# Substitutions in a two-helix minibinder against the endoribonuclease YbeY

## Sequences and site

The target is the endoribonuclease YbeY from a Rhodospirillaceae bacterium, a member of a conserved bacterial family linked to ribosomal RNA processing. The sequence used here may be one domain of the protein.

Target sequence: MADSIIIDISVDETLAEDVPDELLESVASLARCAWSWINKSEETAEISLLLTGDAHMRELNKIYRDQDRPTNVLSFVSEEVEAPKADNAPILLGDIVLAYGIIGEEAKRHGKTFADHICHMAVHGVLHLAGYDHETGAEAEKMRVLETEILAAAGIGDPYQNWIDGAA

Starting binder, 79 residues: NSERERYERLIEILRAILRRYFKRYRGLYEEMKQRRRSGDDDPEADEELRAALRALKKQIFELVDELVELEEEMEEEAR

Predicted complex (target, then binder):
């Protein structure tokens, strides 16, 4: 198993909730899977993942509100251009910030476990840092397909299959 | 309520500072991308840029902490 990404994951000191270590390990594992799925190079990447509170996310998002990005996940800086790397220093992809409370509320609303949903958000963040986006309908569909494939490989059900059976 | 207005003015000032910090953060990151794009291989300069990015990120989150505290204080005063 080749691990081509260094993941620095932490919990914001201001987040009052007790975040289980198992959850952090799952989030890091899914971020690693996402990078492995899309990375075509031999280079090592580095990212940081931060779990924070909704109030902190709200302030961060307010500063970025003129940009098209989700409020449950925020990515600072992304690698948009592939360039030759002359040394063995990791590619610094950037930072992913996850809103613990918002993600929990979304999970409940969509009938998902918290663990599955936060892992999905981590995968989403990694793809965003890697240069995928959802500015257009075609880009959004491509990103959704990748997310679904990566999650399925990790045993997590299709996150976009969220409608009531037999409603019609 | 003049007390709420005082909080709101301070919060907007701090948000303006935070926007400036984010603009500087993007500038440092763009500098790092440009060095990589040009093939400039200087590990010491790369580490200096990475350290500067980490330091500025810490400043951004500290300011966000302060903004959250001020908003909570403002809401408590309004109650």
């Amino acid at each position: 198993m080749a691990d081509s990404i260094i993941i620095d994951i932490s919990v914001d000191e201001t987040l009052a909730e007790d975040v289980p270590d198992e959850l952090l390990e799952s989030v890091a594992s899914l971020a690693r899977c996402a990078w492995s799925w899309i990375n075509k190079s031999e280079e090592t990447a580095e990212i940081s993942l931060l779990l924070t509170g909704d109030a902190h996310m709200r302030e961060l998002n307010k500063i970025y509100r003129d940009q098209d990005r989700p409020t449950n996940v925020l990515s600072f800086v992304s690698e948009e251009v592939e360039a030759p790397k002359a040394d063995n220093a990791p590619i610094l992809l950037g930072d992913i910030v996850l809103a613990y409370g918002i993600i929990g509320e979304e999970a409940k609303r969509h009938g998902k476990t918290f663990a599955d949903h936060i892992c999905h958000m981590a995968v989403h963040g990694v793809l965003h840092l890697a240069g995928y986006d959802h500015e257009t309908g075609a880009e959004a569909e491509k990103m959704r397909v990748l997310e679904t494939e990566i999650l399925a490989a990790a045993g997590i059900g299709d996150p976009y299959q969220n409608w009531i059976d037999g409603a019609a | 309520n003049s007390e709420r207005e005082r909080y709101e003015r301070l919060i907007e000032i701090l948000r303006a500072i935070l926007r400036r910090y984010f603009k500087r953060y993007r500038g440092l990151y763009e500098e790092m991308k440009q060095r990589r794009r040009s093939g400039d291989d200087d590990p010491e300069a790369d580490e200096e840029l990475r350290a500067a990015l980490r330091a500025l990120k810490k400043q951004i989150f500290e300011l966000v902490d302060e903004l959250v505290e001020l908003e909570e204080e403002m809401e408590e005063e309004a109650r």

Every structure and every outcome below is computed; nothing has been measured.

The binder lays two helices across the target. The middle of the site is largely hydrophobic, with target residues Leu50, Leu60, Ile63, Tyr64, Phe76 and Val77. Acidic target residues surround it: Asp8, Asp12, Glu13, Glu43, Glu46, Glu59, Glu79, Glu80 and Asp95. A loop from Pro84 to Leu93 borders one side. In the starting design, the first helix places Phe22 over the hydrophobic middle and Arg36 near the loop. The second helix brings Phe61 to the same middle, Arg50 to Glu46 and Lys57 to Asp95. Each candidate below is compared with the working design, the best one so far.

## The Glu59 edge and the loop side

The first candidate carries Leu67→Phe. In the second helix, the binder's Leu67 packs on the target's Glu59. The substitution is predicted to be unfavorable for binding, and the working design stands. The model gives no reliable placement for Phe67, so its contacts cannot be read. A bulky aromatic ring may simply gain little beside a charged side chain.

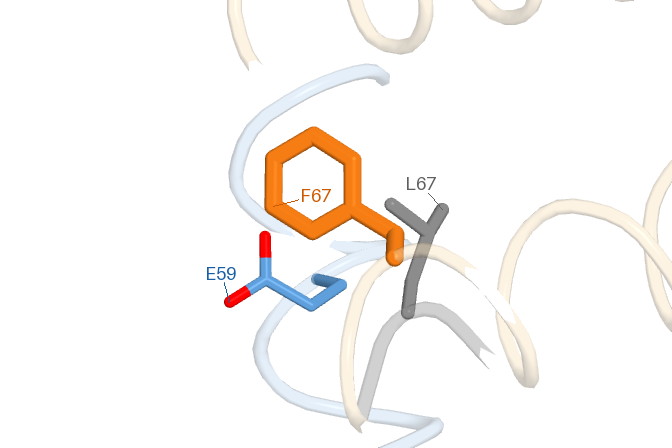
Close-up of Leu67→Phe, with the old side chain gray, the new one orange and the target's Glu59 blue. Dashes in these pictures mark polar contacts in a single prediction; the text counts only contacts that most of the models share.

The next candidate tests Tyr29→Val. Tyr29, in the first helix, packs on the target's Val77 and Ser78. Under this substitution, the predicted affinity of the binder moves downward, and Tyr29 stays. The position of Val29 is too uncertain to interpret. The likely cost is the broad aromatic surface, which valine is too small to replace.

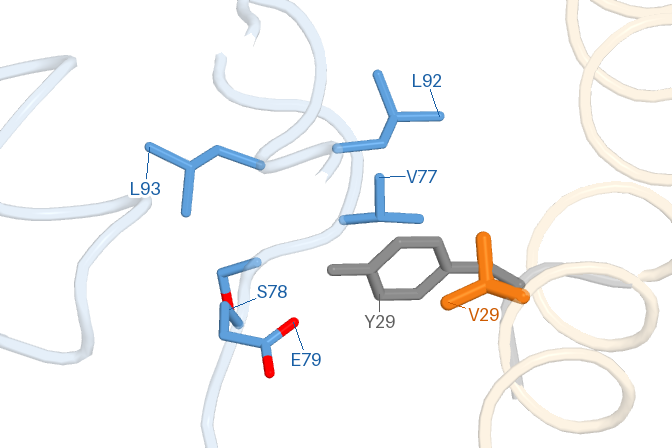
Close-up of Tyr29→Val, the variant laid onto the earlier design's pose, with the target's Val77, Ser78, Glu79, Leu92 and Leu93.

Another candidate combines Arg36→Ile + Arg37→Asn. Arg36 forms a salt bridge with the target's Glu79 and packs on Ile91, while Arg37 has no steady target contact. The predicted effect on binding, judged against the working design, is a reduction, so neither change is kept. No dependable contacts emerge for the new residues. Isoleucine cannot pair with an acid, which may explain the loss, although the two changes are not separated.

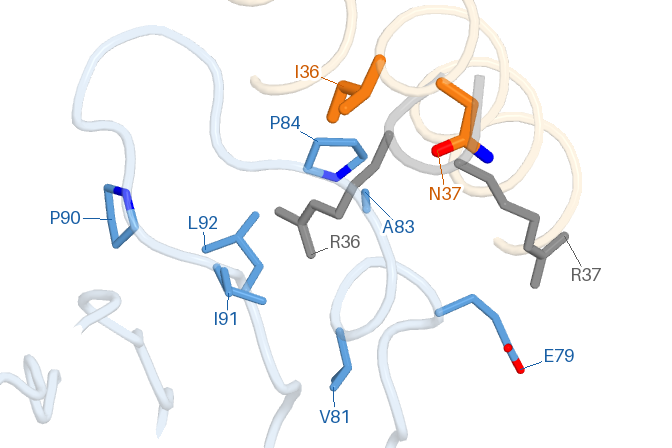
Close-up of Arg36→Ile + Arg37→Asn, with target residues Glu79, Val81, Ala83, Pro84, Pro90, Ile91 and Leu92.

## The hydrophobic middle and its borders

Phe22→Met + Leu67→Lys comes next. Phe22 packs on the target's Leu60, Ile63, Tyr64 and Phe76, and Leu67 packs on Glu59. Binding to the target is predicted to be reduced, tentatively, and the working design is unchanged. Neither new side chain has a trustworthy pose. Methionine lacks the aromatic ring that fills this pocket, a possible reason, but the pair leaves each contribution open.

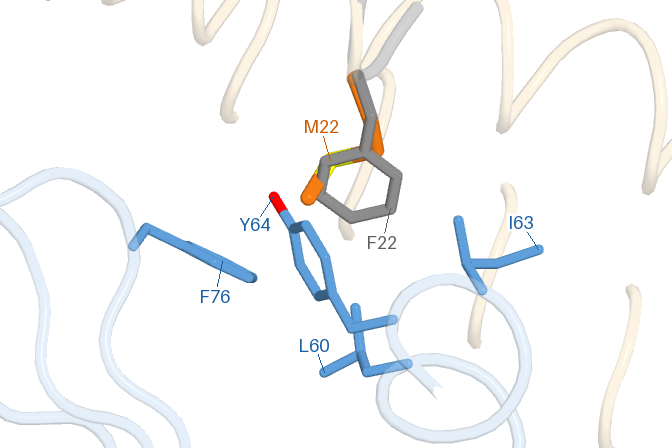
Close-up of Phe22→Met, the variant laid onto the earlier design's pose, with the target's Leu60, Ile63, Tyr64 and Phe76.

The following candidate carries Arg19→Ser + Arg26→Ala. These first-helix arginines pack on the target's Ile63 and Tyr64, respectively. The pair is predicted to be unfavorable for binding and is not carried forward. The modelled contacts of Ser19 and Ala26 are unclear. Both replacements are much shorter, so they probably cover less of the target, but which one matters more is unknown.

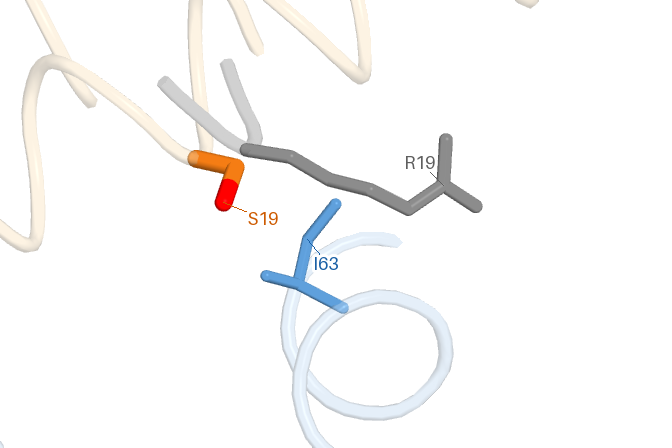
Close-up of Arg19→Ser, with the target's Ile63.

Val64→Phe is then tried alone. Val64 sits in the second helix and packs on the target's His56 and Leu60. The predicted affinity moves downward, and Val64 remains. Phe64 has no well-defined placement. The likeliest explanation is size: a phenyl ring may be too large for the space that valine occupies.

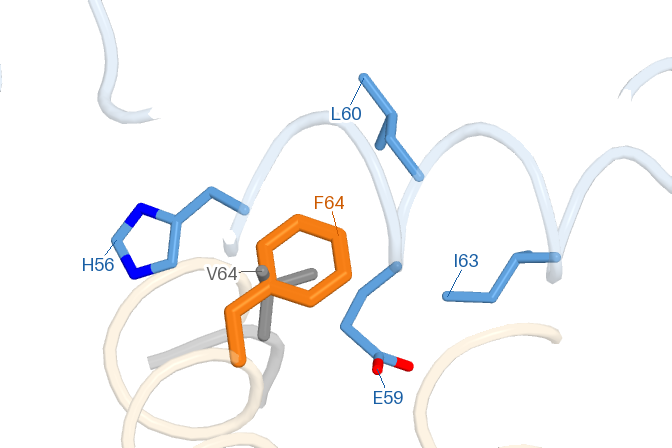
Close-up of Val64→Phe, with the target's His56, Glu59, Leu60 and Ile63.

Tyr29→Leu returns to the residue that packs on the target's Val77 and Ser78. Its predicted effect on binding is a reduction, and tyrosine is retained. The contacts of Leu29 cannot be assigned with confidence. Leucine is larger than valine but still not aromatic, so the missing ring remains a plausible cause.

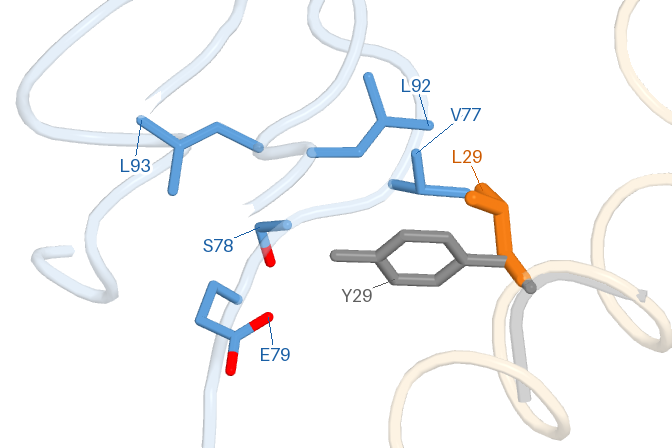
Close-up of Tyr29→Leu, the variant laid onto the earlier design's pose, with the target's Val77, Ser78, Glu79, Leu92 and Leu93.

The next candidate joins Tyr25→Trp + Phe61→Met. Tyr25 packs on the target's Val77 and hydrogen-bonds to Asp95; Phe61 packs on Leu50, Leu60 and Phe76. Binding is predicted to be unchanged, tentatively, and the working design stays as it is. Trp25 packs on Phe76 and Asp95 without the hydrogen bond, and Met61 keeps Leu50 and Leu60 but not Phe76. Elsewhere, the binder's Arg36 loses its salt bridge with Glu79, and its Glu30 now sits near that same acid. The gains and losses may offset each other, though the contacts do not prove it.

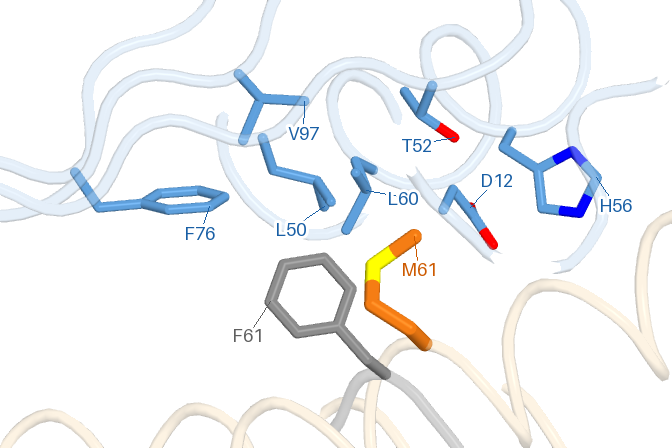
Close-up of Phe61→Met, with target residues Asp12, Leu50, Thr52, His56, Leu60, Phe76 and Val97.

Phe22→Trp + Glu71→Asp follows. Phe22 fills the pocket formed by the target's Leu60, Ile63, Tyr64 and Phe76, while Glu71 places a like charge near Glu59. The pair is predicted to be unfavorable for binding, and it is set aside. Neither new residue settles into a readable pose. The larger indole may fit the pocket poorly, but this pair cannot isolate its effect.

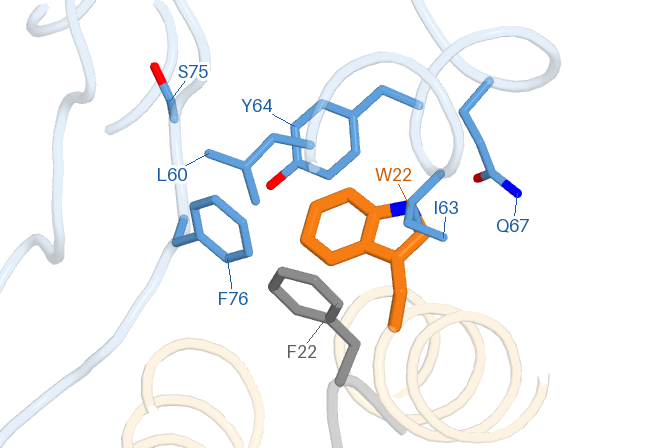
Close-up of Phe22→Trp, with the target's Leu60, Ile63, Tyr64, Gln67, Ser75 and Phe76.

## Charged partners and the Glu59 flank

A further candidate makes Arg15→Glu + Lys57→Arg. Arg15 pairs with the target's Glu59 but lies near the like-charged Lys62, and it also packs on Lys62 and Ile63. Lys57 forms a salt bridge with Asp95, packs on it and hydrogen-bonds to Ser48. With both changes, the predicted affinity moves upward, and this becomes the working design. Glu15 now pairs with Lys62, though it sits near Glu59, and it still packs on Ile63. Arg57 forms salt bridges with Asp8 and Asp95 and packs on Ser48. Elsewhere, Tyr25 packs on Asp95, Tyr29 packs on Gly94, and Arg36 exchanges its Glu79 salt bridge for a hydrogen bond to the backbone of Ala89. The second acidic partner for Arg57 may help, but the two changes are not separated.

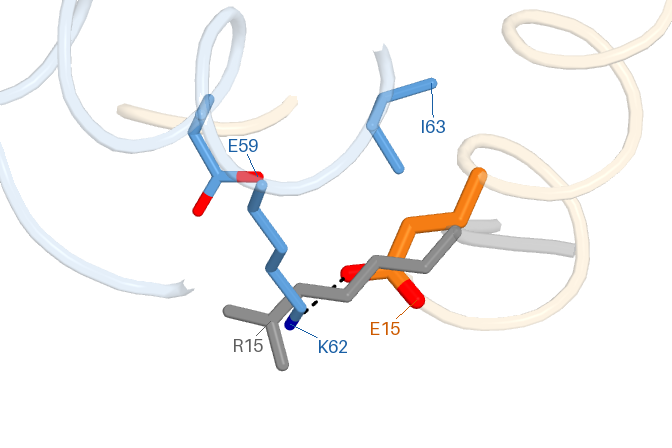
Close-up of Arg15→Glu, with the target's Glu59, Lys62 and Ile63.

Val64→Thr + Leu67→Val is built on that design. Val64 packs on the target's His56 and Leu60, and Leu67 packs on Glu59. The predicted effect on binding is a large improvement, and both substitutions are carried forward. Thr64 packs on His56, Glu59 and Leu60; Val67 stays against Glu59, which the binder's Glu15 now also touches. Threonine's mix of polar and nonpolar character may suit this mixed surface. Still, the modest change in contacts does not account for the size of the gain, nor show which residue drives it.

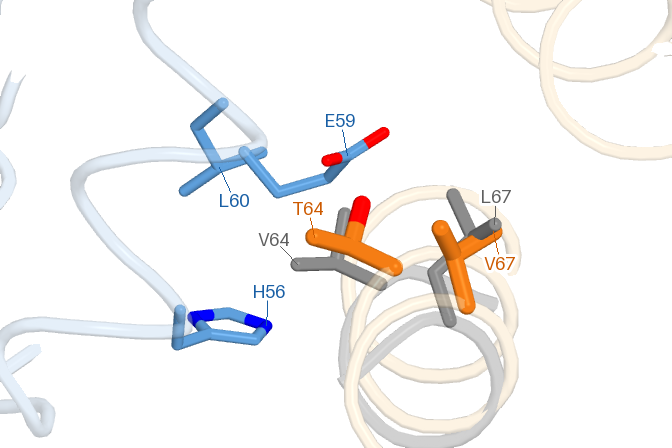
Close-up of Val64→Thr + Leu67→Val, with the target's His56, Glu59 and Leu60.

## The Phe22 pocket

Glu15→Phe + Phe22→Pro comes next. Glu15 pairs with the target's Lys62, packs on Glu59 and Ile63, and lies near Glu59's like charge. Phe22 packs on Leu60, Ile63, Tyr64 and Phe76. Binding is predicted to be greatly reduced, tentatively, and the working design is kept. The new contacts cannot be resolved. Proline tends to disrupt a helix, a likely contributor, although the loss of Glu15's charge could also matter.

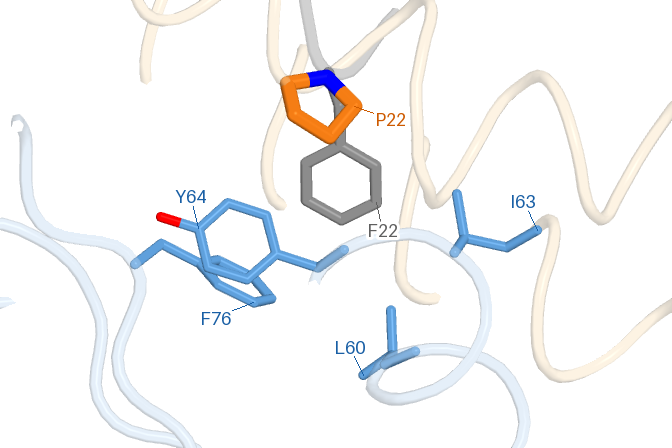
Close-up of Phe22→Pro, the variant laid onto the earlier design's pose, with the target's Leu60, Ile63, Tyr64 and Phe76.

Phe22→Trp is now tested alone, against the same four pocket residues. It is predicted to be strongly unfavorable for binding, and phenylalanine stays. Trp22 packs on the target's Ile63, Tyr64 and Phe76 but no longer on Leu60. Arg37 gains a salt bridge with Glu80, while Tyr29 loses Gly94, Arg50 loses Leu92 and Asp65 loses its hydrogen bond to His56. The indole is probably too large to sit here without disturbing its surroundings.

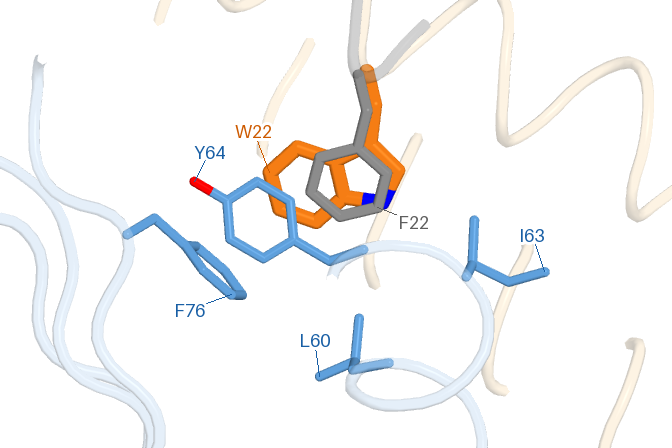
Close-up of Phe22→Trp, with the target's Leu60, Ile63, Tyr64 and Phe76.

## The His56 and Asp12 corner

The next candidate carries Asp65→Met. In the second helix, Asp65 hydrogen-bonds to and packs on the target's His56, but it also lies near the like-charged Asp12. The predicted affinity moves upward, and Met65 enters the working design. Met65 still packs on His56. Tyr25 gains Val77 and Val68 gains Glu59, while Glu15 no longer packs on Glu59, nor Phe61 on His56. Removing a negative charge from beside Asp12 is the likely benefit.

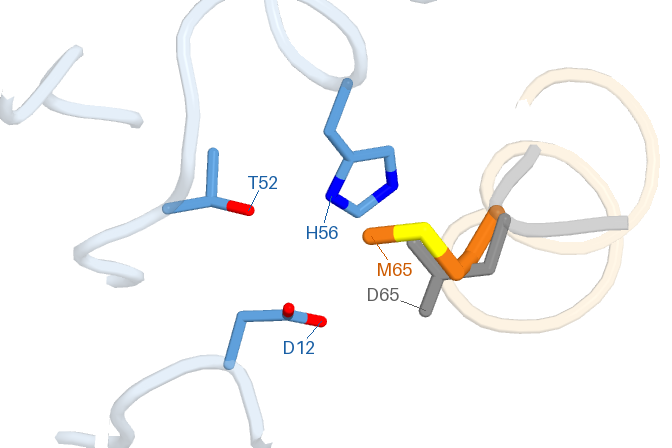
Close-up of Asp65→Met, with the target's Asp12, Thr52 and His56.

Phe61→Tyr + Met65→Lys + Glu71→Leu changes three second-helix positions. Phe61 packs on the target's Leu50, Leu60, Phe76 and Val97, and its backbone hydrogen-bonds to His56. Met65 packs on His56, and Glu71 sits near the like charge of Glu59. The predicted effect on binding is an improvement, and all three enter the working design. Tyr61 keeps every contact of Phe61. Lys65 forms salt bridges with Asp12 and Glu13 while still packing on His56; Leu71 makes only marginal contact with Glu59. Arg26 also comes to pack on Val77. The new charge pairing at Lys65 is a plausible source of the gain, but the three effects are not isolated.

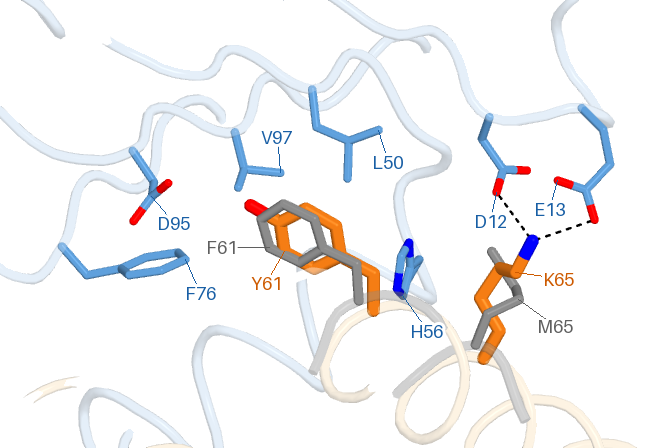
Close-up of Phe61→Tyr + Met65→Lys, with target residues Asp12, Glu13, Leu50, His56, Phe76, Asp95 and Val97.

## From the middle to the Pro90 loop

Phe22→Asn + Arg36→Gln spans both regions. Phe22 occupies its four-residue pocket, and Arg36 now pairs with the target's Glu43 and packs on Pro84 and Ile91. Binding is predicted to be reduced, tentatively, and neither change is kept. Asn22 hydrogen-bonds to the backbone of Ile63 and packs only on Tyr64. Gln36 has no salt bridge and just grazes Lys85, Pro90, Ile91 and Leu92. Nearby, Ile60 gains Tyr64, Tyr61 loses Phe76 and Val97, and Thr64 trades packing on His56 for a hydrogen bond. A small polar residue probably fills the hydrophobic pocket poorly, though Gln36 may share the blame.

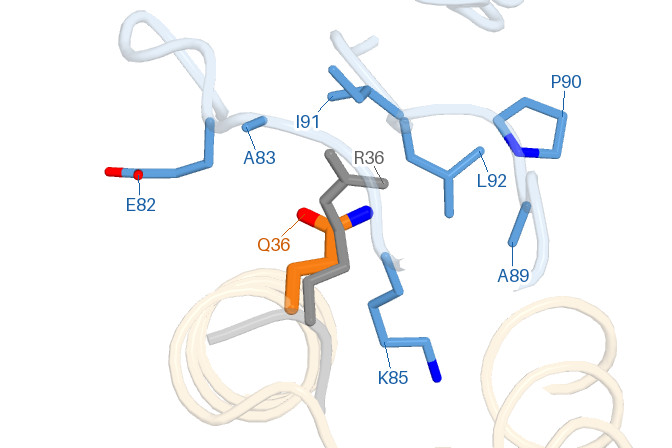
Close-up of Arg36→Gln, with target residues Glu82, Ala83, Lys85, Ala89, Pro90, Ile91 and Leu92.

Phe22→Leu + Arg50→Gln follows. Phe22 makes the same pocket contacts, while Arg50 pairs with the target's Glu46, hydrogen-bonds to the backbone of Pro90 and packs on Leu92. The pair is predicted to be highly unfavorable for binding, and the working design remains. No reliable contacts can be given for either replacement. Leucine's lack of an aromatic ring may matter, but Arg50's lost charge is an equally open explanation.

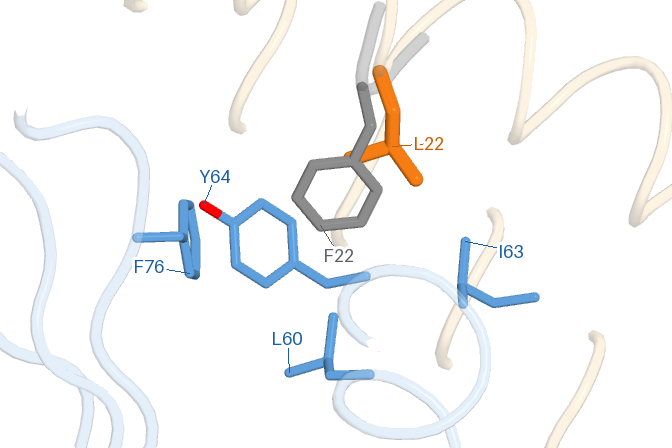
Close-up of Phe22→Leu, the variant laid onto the earlier design's pose, with the target's Leu60, Ile63, Tyr64 and Phe76.

Asp40→Ala + Arg50→Gln + Lys65→Met is the next candidate. Asp40, in the loop between the helices, has no steady target contact. Arg50 holds Glu46, Pro90 and Leu92 as before, and Lys65 pairs with Asp12 and Glu13 and packs on His56. The predicted affinity moves sharply downward, and none of the three is adopted. Gln50 keeps only the hydrogen bond to the Pro90 backbone, and Met65 keeps only His56. Ala40 still touches nothing steadily. Arg57 gains packing on Asp95, but Tyr25 loses it, Arg26 loses Val77 and Arg36 loses its Glu43 salt bridge. Losing positive charge opposite acidic residues is the likely cause, with the shares of Arg50 and Lys65 unresolved.

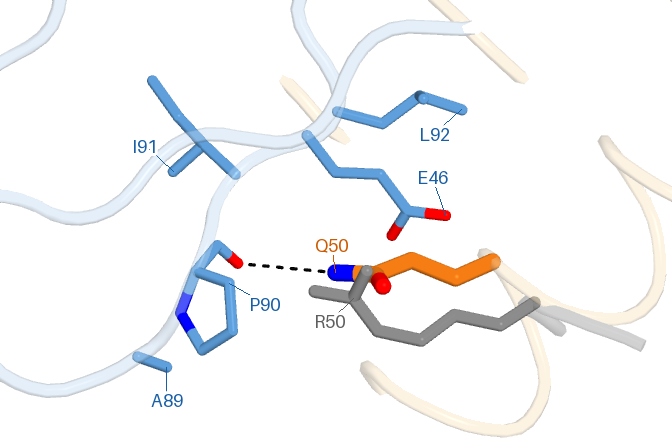
Close-up of Arg50→Gln, with the target's Glu46, Ala89, Pro90, Ile91 and Leu92.

## The final design and what this target wants

The overall best is the working design that gained Tyr61, Lys65 and Leu71. It is predicted to bind far better than the starting design, and its modelled interface is confident.

Final binder: NSERERYERLIEILEAILRRYFKRYRGLYEEMKQRRRSGDDDPEADEELRAALRALRKQIYELTKEVVELLEEMEEEAR

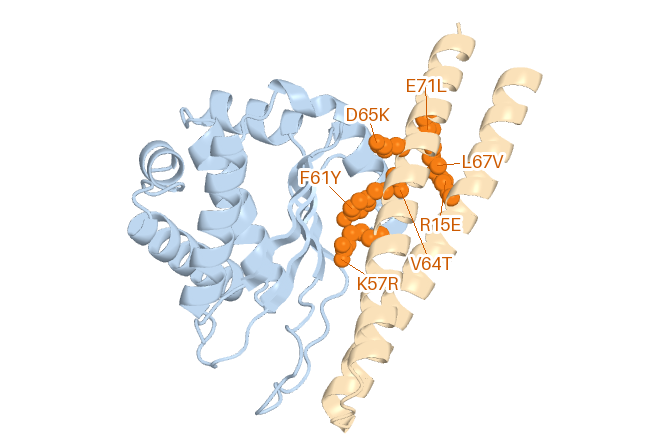
The whole final complex, with the target pale blue, the binder pale orange and the side chains that differ from the start as orange spheres.

The predictions favor an aromatic anchor over the hydrophobic middle. Phe22 is the clearest case: Met, Trp, Pro, Asn and Leu all score worse there, although only Trp is tested alone. Tyr29 also appears to need its ring, since Val and Leu each fall short alone. Position 61 suits Phe or Tyr; Met there, paired with Trp25, is roughly neutral.

Around that middle, the predictions favor positive side chains facing the target's acids. Arg57 meets Asp8 and Asp95, Arg50 meets Glu46, Arg36 meets Glu43, and Lys65 meets Asp12 and Glu13. Uncharged replacements at 36 and 50 do worse, but always alongside other changes. At 65, replacing Asp with Met helps on its own, and Lys appears better still, though only in combinations. Arg19 and Arg26 also seem worth keeping, as shortening both together is unfavorable.

Beside Glu59, compact residues look best: Phe is unfavorable alone at both 64 and 67, while Thr64 and Val67 together bring a large predicted gain. Glu15, facing Lys62, arrives in a favorable pair, so its own value is uncertain, as is that of Leu71.

The predictions advise against an acid near Asp12, proline or an oversized ring at position 22, and the loss of positive charge along the acidic rim.